Student: Which surface of the target does this nanobody cover? The target is a HicB-like antitoxin domain-containing protein from Treponema vincentii.

Target sequence: MRKMTYLAVFEPVGNGAYSIYFPNVLGCVSYGKNFQEAQAMAQEALELHIYGLEKDGDELPVENFSDIQVEAGDIVCAITIYPDVVKKQMDNRRVRTNCTIPYHLKRKAEAQGINFSQVLETALEELCS

Starting nanobody: QVQLQESGGGLVQAGGSLRLSCAASGSLTEVVRYGWYRQAPGKQRELVAAIYRHGITGYANSVKGRFTISRDNAANTVYLQMNSLKPEDTAVYYCNVLVLAEGEPFPEYWGQGTQVTVSS

Predicted structure:
């Protein structure tokens, strides 16, 4: 199972909260109102960021565990993600799709208790295979 | 609240240099990150350089070694020095700032963009 590990820097921002950035994952930022929340938010932010990069065909950040610079009081954590697990979760989520069909078909389908979403999903699986 | 104004774009031949500036004004709270994004015709906007709270910088691989982000905190201004420019660097360049504010973890503000055109 493919895994990726990147360093996250947790910067204290007052009242026990943390602002988070990843030195080697450009643009990935997060926030947590306490350390435990910040860890969870960092994991999710990294997961979604890498998912977005792969979905768009963008170059992935190189894993680098050295030569980072931080300020006194910062906390550095290694965050490990499993991009293939994230991809499966995102690809299987239900999303809203709006469409229209002829009235006579809608009436017949409703009278028979047909699940429109399931029919659409099955048809798309057949057509996209 | 925060207004960003880019300047310094223009036409330059390949191998040349440009220096972009972005001045922030308004109710600027604690800055989490300044960023330079670019968008070429028909492409998605991409982050090419970022500078974080304590001066730590990051770059996209396509510009690393050629572009340098810097800032002047007293002037609330961020810069992008672009050297060894290539035709593929042609894009509209946008300045972006993320701040820490009450009620919203990362309010985000954008400039209007400045065109950079690199001729071969």
């Amino acid at each position: 199972m493919r895994k990726m590990t990147y360093l996250a820097v947790f910067e204290p921002v007052g009242n026990g909260a943390y602002s988070i950035y990843f030195p080697n994952v450009l643009g990935c930022v997060s926030y947590g109102k306490n350390f435990q929340e910040a860890q969870a938010m960092a994991q999710e932010a990294l997961e979604l960021h890498i998912y977005g990069l792969e979905k768009d065909g963008d170059e992935l950040p190189v894993e680098n565990f050295s030569d980072i610079q931080v300020e006194a009081g910062d906390i550095v954590c290694a965050i490990t993600i499993y991009p293939d697990v994230v991809k499966k979760q995102m690809d299987n989520r239900r999303v809203r799709t709006n469409c229209t069909i002829p009235y006579h078909l809608k009436r017949k389908a409703e009278a028979q208790g047909i699940n429109f979403s399931q029919v659409l999903e099955t048809a798309l699986e057949e057509l996209c295979s | 609240q925060v207004q960003l104004q880019e300047s310094g774009g223009g036409l330059v031949q390949a191998g040349g240099s440009l220096r972009l500036s972005c001045a922030a004004s308004g109710s600027l709270t604690e800055v989490v990150r300044y960023g330079w994004y670019r968008q070429a015709p028909g492409k998605q906007r991409e982050l090419v350089a970022a500078i974080y709270r304590h001066g730590i910088t990051g770059y996209a691989n396509s510009v690393k070694g050629r572009f340098t982000i810097s800032r002047d905190n007293a002037a609330n201004t961020v810069y992008l020095q672009m050297n060894s420019l290539k035709p593929e660097d042609t894009a509209v360049y946008y300045c972006n700032v993320l701040v820490l504010a009450e009620g919203e973890p990362f309010p985000e503000y954008w400039g209007q963009g400045t065109q950079v055109t690199v001729s071969s």

Tutor: Mainly strands carrying the target's E11, V13, S19, Y21 and V29 to Y31, plus a loop with L26 and G27. Numbering is sequential along each chain, not by an antibody scheme. All structures and binding effects here are predicted, and could be mistaken.

Student: The first candidate changes the binder's H to Y at position 54 and Y to A at 59, both in CDR2. H54 rests against the target's E71, and Y59 grazes its L26. What does this do to the strength of the complex?

Tutor: It is predicted to weaken it. No reliable binding arrangement emerges, and neither mutation can be blamed individually.

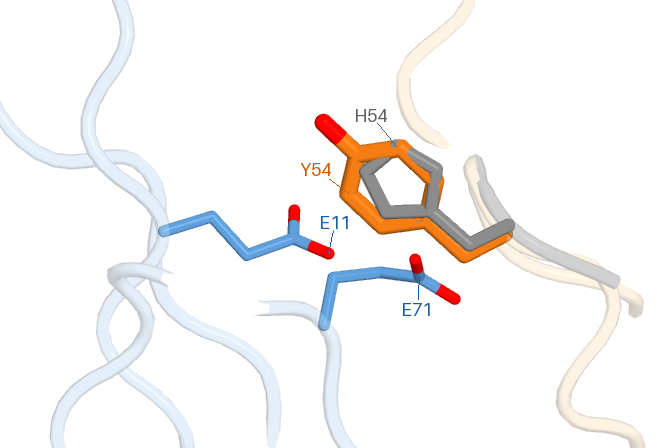
H to Y at position 54 near the target's E11 and E71, with the old side chain gray, the new one orange and target residues blue. In every panel, a dashed line is a polar contact in that particular model; the text goes by what most predictions agree on, which may be fewer bonds.

Student: Take V to A at position 32, in CDR1, with I to V at 56, in CDR2. V32 brushes the target's S19, while I56 contacts its Y21 and Q69. Does this variant hold on as well as before?

Tutor: Yes, about as well in the model, so the parent sequence stays. A32 has no steady contact, V56 keeps only Y21, and the binder's R53 gains the target's V13. The Q69 contact may be dispensable.

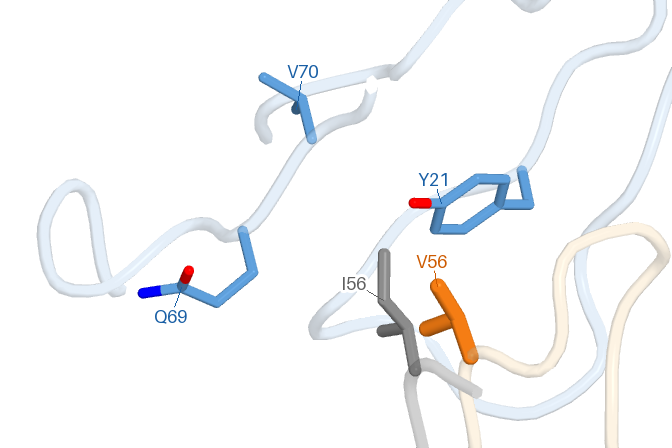
I to V at position 56, with the target's Y21, Q69 and V70.

Student: The binder's Y52, in CDR2, lies against the target's Y21 and V29. With Y to W at position 52, is it a poorer binder than the parent sequence?

Tutor: Yes, it is predicted to be far poorer, with no dependable placement on the target. Tryptophan is still aromatic, but its larger ring system may not fit, and it lacks the hydroxyl.

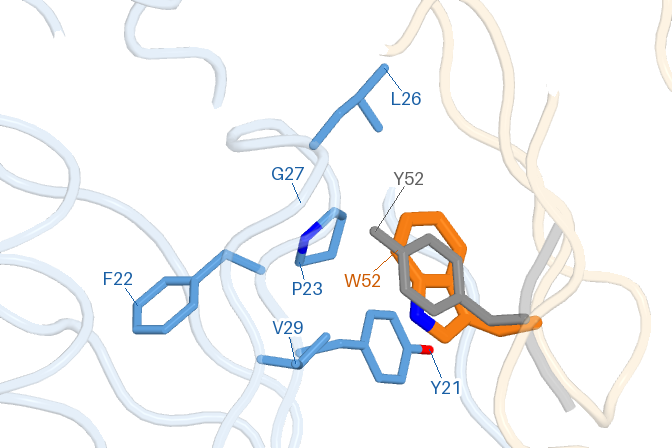
Y to W at position 52, with target residues including Y21, G27 and V29.

Student: In CDR3, L100 touches the target's V13 and Y31. Is L to F at position 100 expected to enhance or reduce affinity?

Tutor: It is expected to reduce it. The binding position becomes uncertain, perhaps because a broad, rigid ring suits that hydrophobic patch less than a branched aliphatic chain.

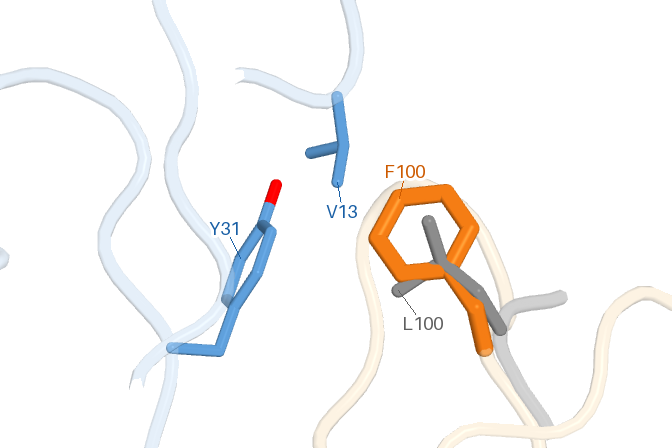
L to F at position 100, with the target's V13 and Y31.

Student: Also in CDR3, F106 covers the target's V29, S30 and Y31. What does F to L at position 106 do to the complex?

Tutor: It strengthens it in the prediction, and this becomes the parent sequence. L106 keeps those partners, and the binder's L98 now reaches V29. The smaller side chain may let the loop settle closer to the strand.

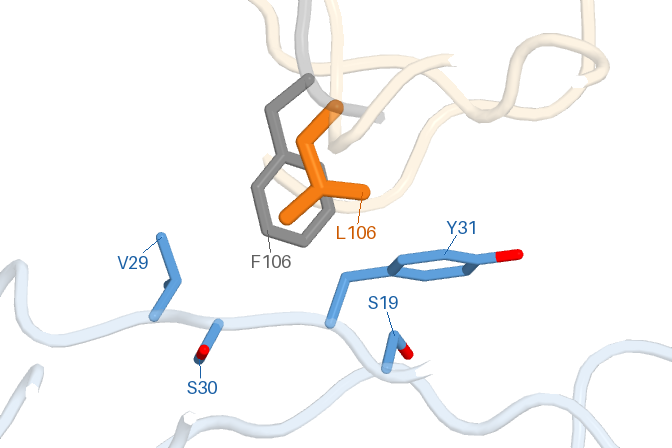
F to L at position 106, with the target's S19, V29, S30 and Y31.

Student: Back at the binder's V32, with its light touch on the target's S19, does V to Y at position 32 hold on as well?

Tutor: No, it is modelled to hold on far less well, and finds no convincing fit. Since alanine is tolerated in the earlier pair, the likely problem is too little room for a large ring.

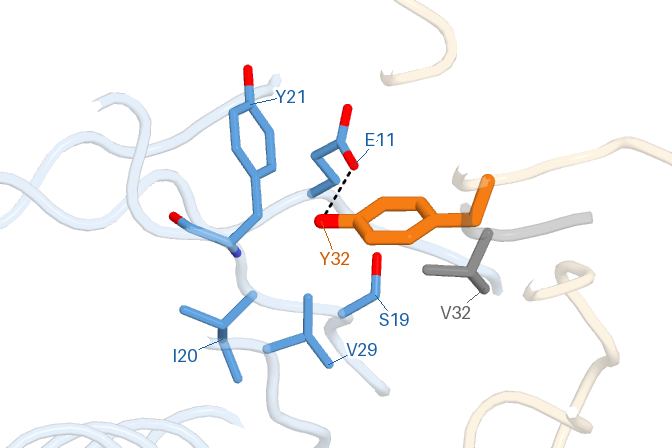
V to Y at position 32, with target residues including S19, Y21 and V29.

Student: In this parent sequence, Y52 contacts the target's Y21 and hydrogen-bonds to its G27 backbone. Does Y to D at position 52 make a poorer binder?

Tutor: Yes, a much poorer one by prediction, with no trustworthy complex. Aspartate is probably too short to replace those interactions, and burying its charge would be costly.

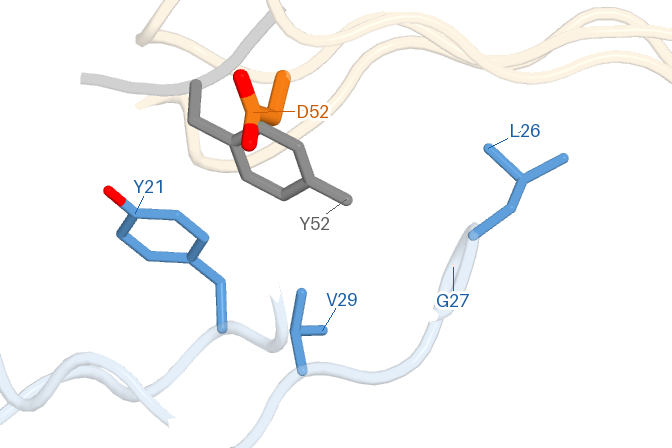
Y to D at position 52, with the target's Y21, L26, G27 and V29.

Student: Consider Y to V at position 52 with R to P at 53. Y52 has those Y21 and G27 contacts, and R53 forms a salt bridge with the target's E11. Is the pair expected to enhance or reduce affinity?

Tutor: It is expected to reduce it greatly, and the docking is unresolved. Valine removes the ring and hydroxyl, while proline removes the charge and constrains the backbone. Either could be responsible.

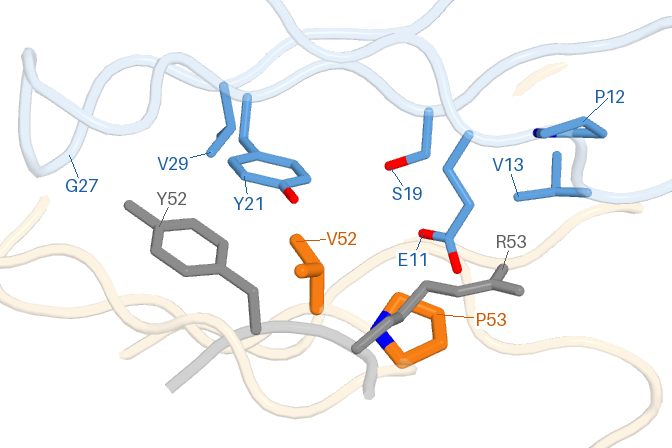
Y to V at position 52 and R to P at 53, with target residues including E11, Y21 and G27.

Student: What does R to D at position 53 do by itself, replacing the arginine that pairs with the target's E11?

Tutor: It sharply weakens the computed complex, leaving no well-defined binding mode. A negative charge beside E11 plausibly turns attraction into repulsion, and the arginine's long reach is lost too.

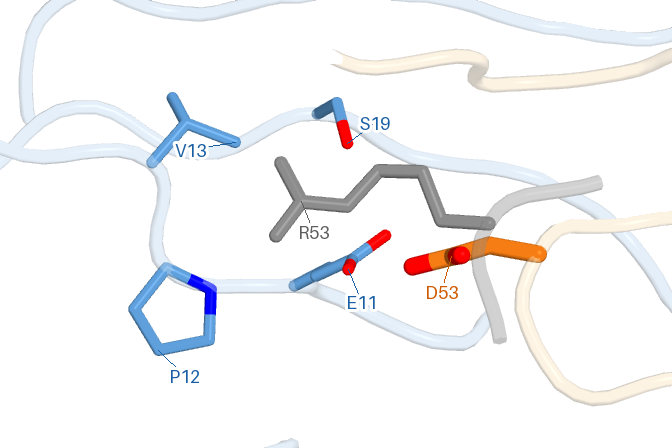
R to D at position 53, with the target's E11, P12, V13 and S19.

Student: Now combine Y to W at position 52 with L to V at 100. The old residues meet the target's Y21 and G27, and its V13 and Y31, respectively. Does this variant hold on as well?

Tutor: No, its predicted hold is far weaker, with no credible placement. Tryptophan alone is very damaging in the starting design, so this says little about valine.

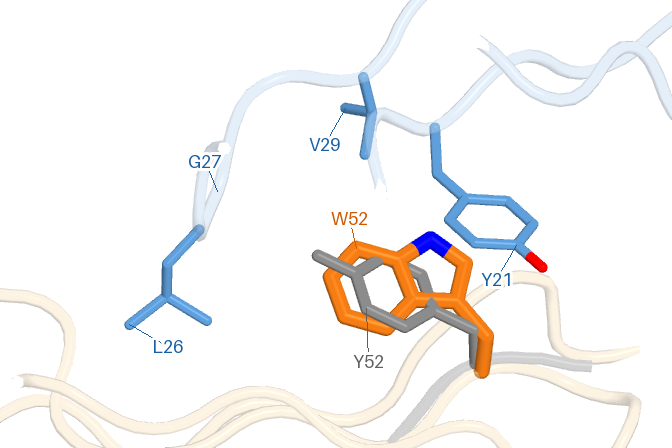
Y to W at position 52, laid onto the earlier design's pose, with the target's Y21, L26, G27 and V29.

Student: Does Y to Q at position 52, again replacing the partner of the target's Y21 and G27, give a poorer binder?

Tutor: Yes, it is predicted to be poorer, though the drop is milder than with tryptophan or aspartate. Q52 still touches Y21 but loses the G27 hydrogen bond, while the binder's R53 gains one to the target's P12 backbone. Flexible, neutral glutamine seems to fit without fully replacing tyrosine.

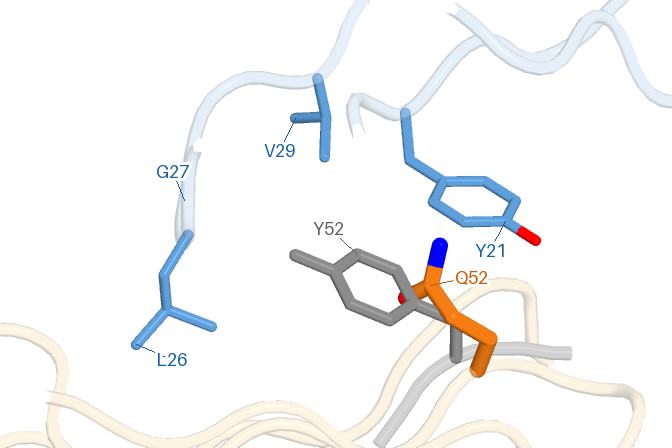
Y to Q at position 52, with the target's Y21, L26, G27 and V29.

Student: The binder's Y59 only skims the target's L26. Is Y to H at position 59 expected to enhance or reduce affinity?

Tutor: It is expected to do neither, and the parent sequence is kept. H59 skims L26 too, suggesting a peripheral position where either ring serves.

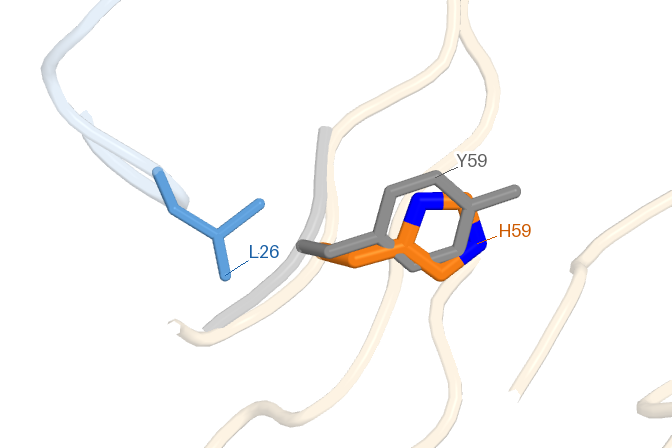
Y to H at position 59, with the target's L26.

Student: Take I to L at position 56 and L to I at 106. I56 meets the target's Y21 and Q69, and L106 its V29 through Y31. What happens to the strength of the complex?

Tutor: It falls steeply in the prediction, and the binder has no clear position. Both mutations merely move a branch point, so shape may matter, but the contacts do not explain the loss or assign it to either.

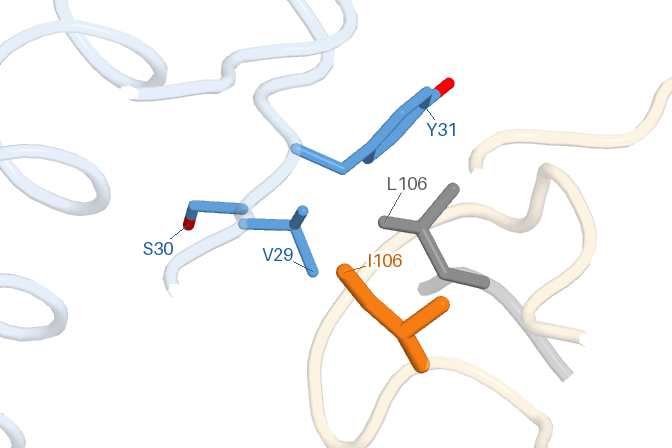
L to I at position 106, with the target's V29, S30 and Y31.

Student: Consider R to M at position 33, in CDR1, with I to T at 56. R33 hardly reaches the target's G27 and V29, and I56 contacts Y21 and Q69. Does this variant hold on as well?

Tutor: Yes, it is predicted to hold on far better, and becomes the parent sequence. M33 sits against G27, and T56 keeps Y21 without Q69. The binder's Y52 regains V29, while its L98 loses it. Uncharged methionine may suit this nonpolar spot, and threonine keeps isoleucine's branching while adding a hydroxyl, but their contributions cannot be separated.

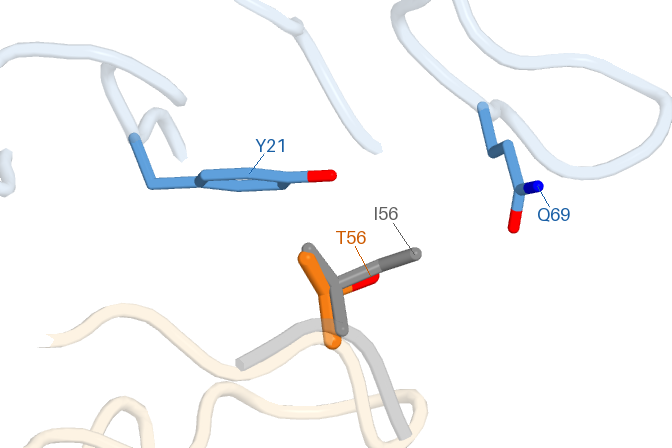
I to T at position 56, with the target's Y21 and Q69.

Student: With L to I at position 100, where leucine touches the target's V13 and Y31, is the variant a poorer binder?

Tutor: No, it is a better one in the model, and is carried forward. I100 keeps both partners. The binder's V32 now sits against S19, M33 against V29 and R53 against V13, although R53 loses its salt bridge to E11. A subtle change of shape seems to improve the surrounding fit.

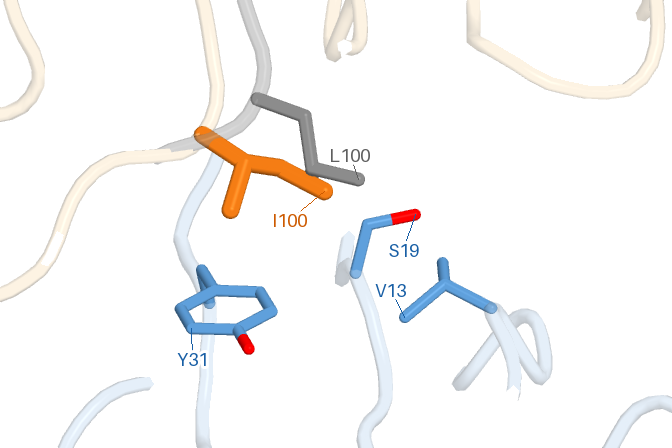
L to I at position 100, with the target's V13, S19 and Y31.

Student: Which design is best overall?

Tutor: That one, predicted to bind far better than the start, with a confidently modelled interface. It carries M33, T56, I100 and L106.

Final sequence: QVQLQESGGGLVQAGGSLRLSCAASGSLTEVVMYGWYRQAPGKQRELVAAIYRHGTTGYANSVKGRFTISRDNAANTVYLQMNSLKPEDTAVYYCNVLVIAEGEPLPEYWGQGTQVTVSS

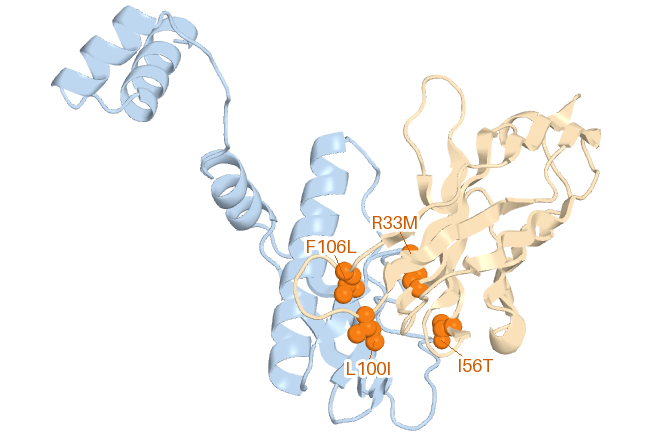
The final complex, with the target pale blue, the binder pale orange and side chains that differ from the start as orange spheres.

Student: So what does this target want from a binder?

Tutor: The predictions favor tyrosine at binder position 52, lying against the target's Y21 and V29 and hydrogen-bonding to the G27 backbone. They favor isoleucine at 100 over V13 and Y31, leucine at 106 by S30, and a small residue at 32 by S19. Methionine at 33, against G27 and V29, is favored together with threonine at 56, which hydrogen-bonds to Y21 in the final model. There the binder's H54 also hydrogen-bonds to E11 and P12, and its R53 rests on V13, so the salt bridge appears optional.

They disfavor large rings at 32 and 100, aspartate at 53 near E11, and every tested replacement for Y52.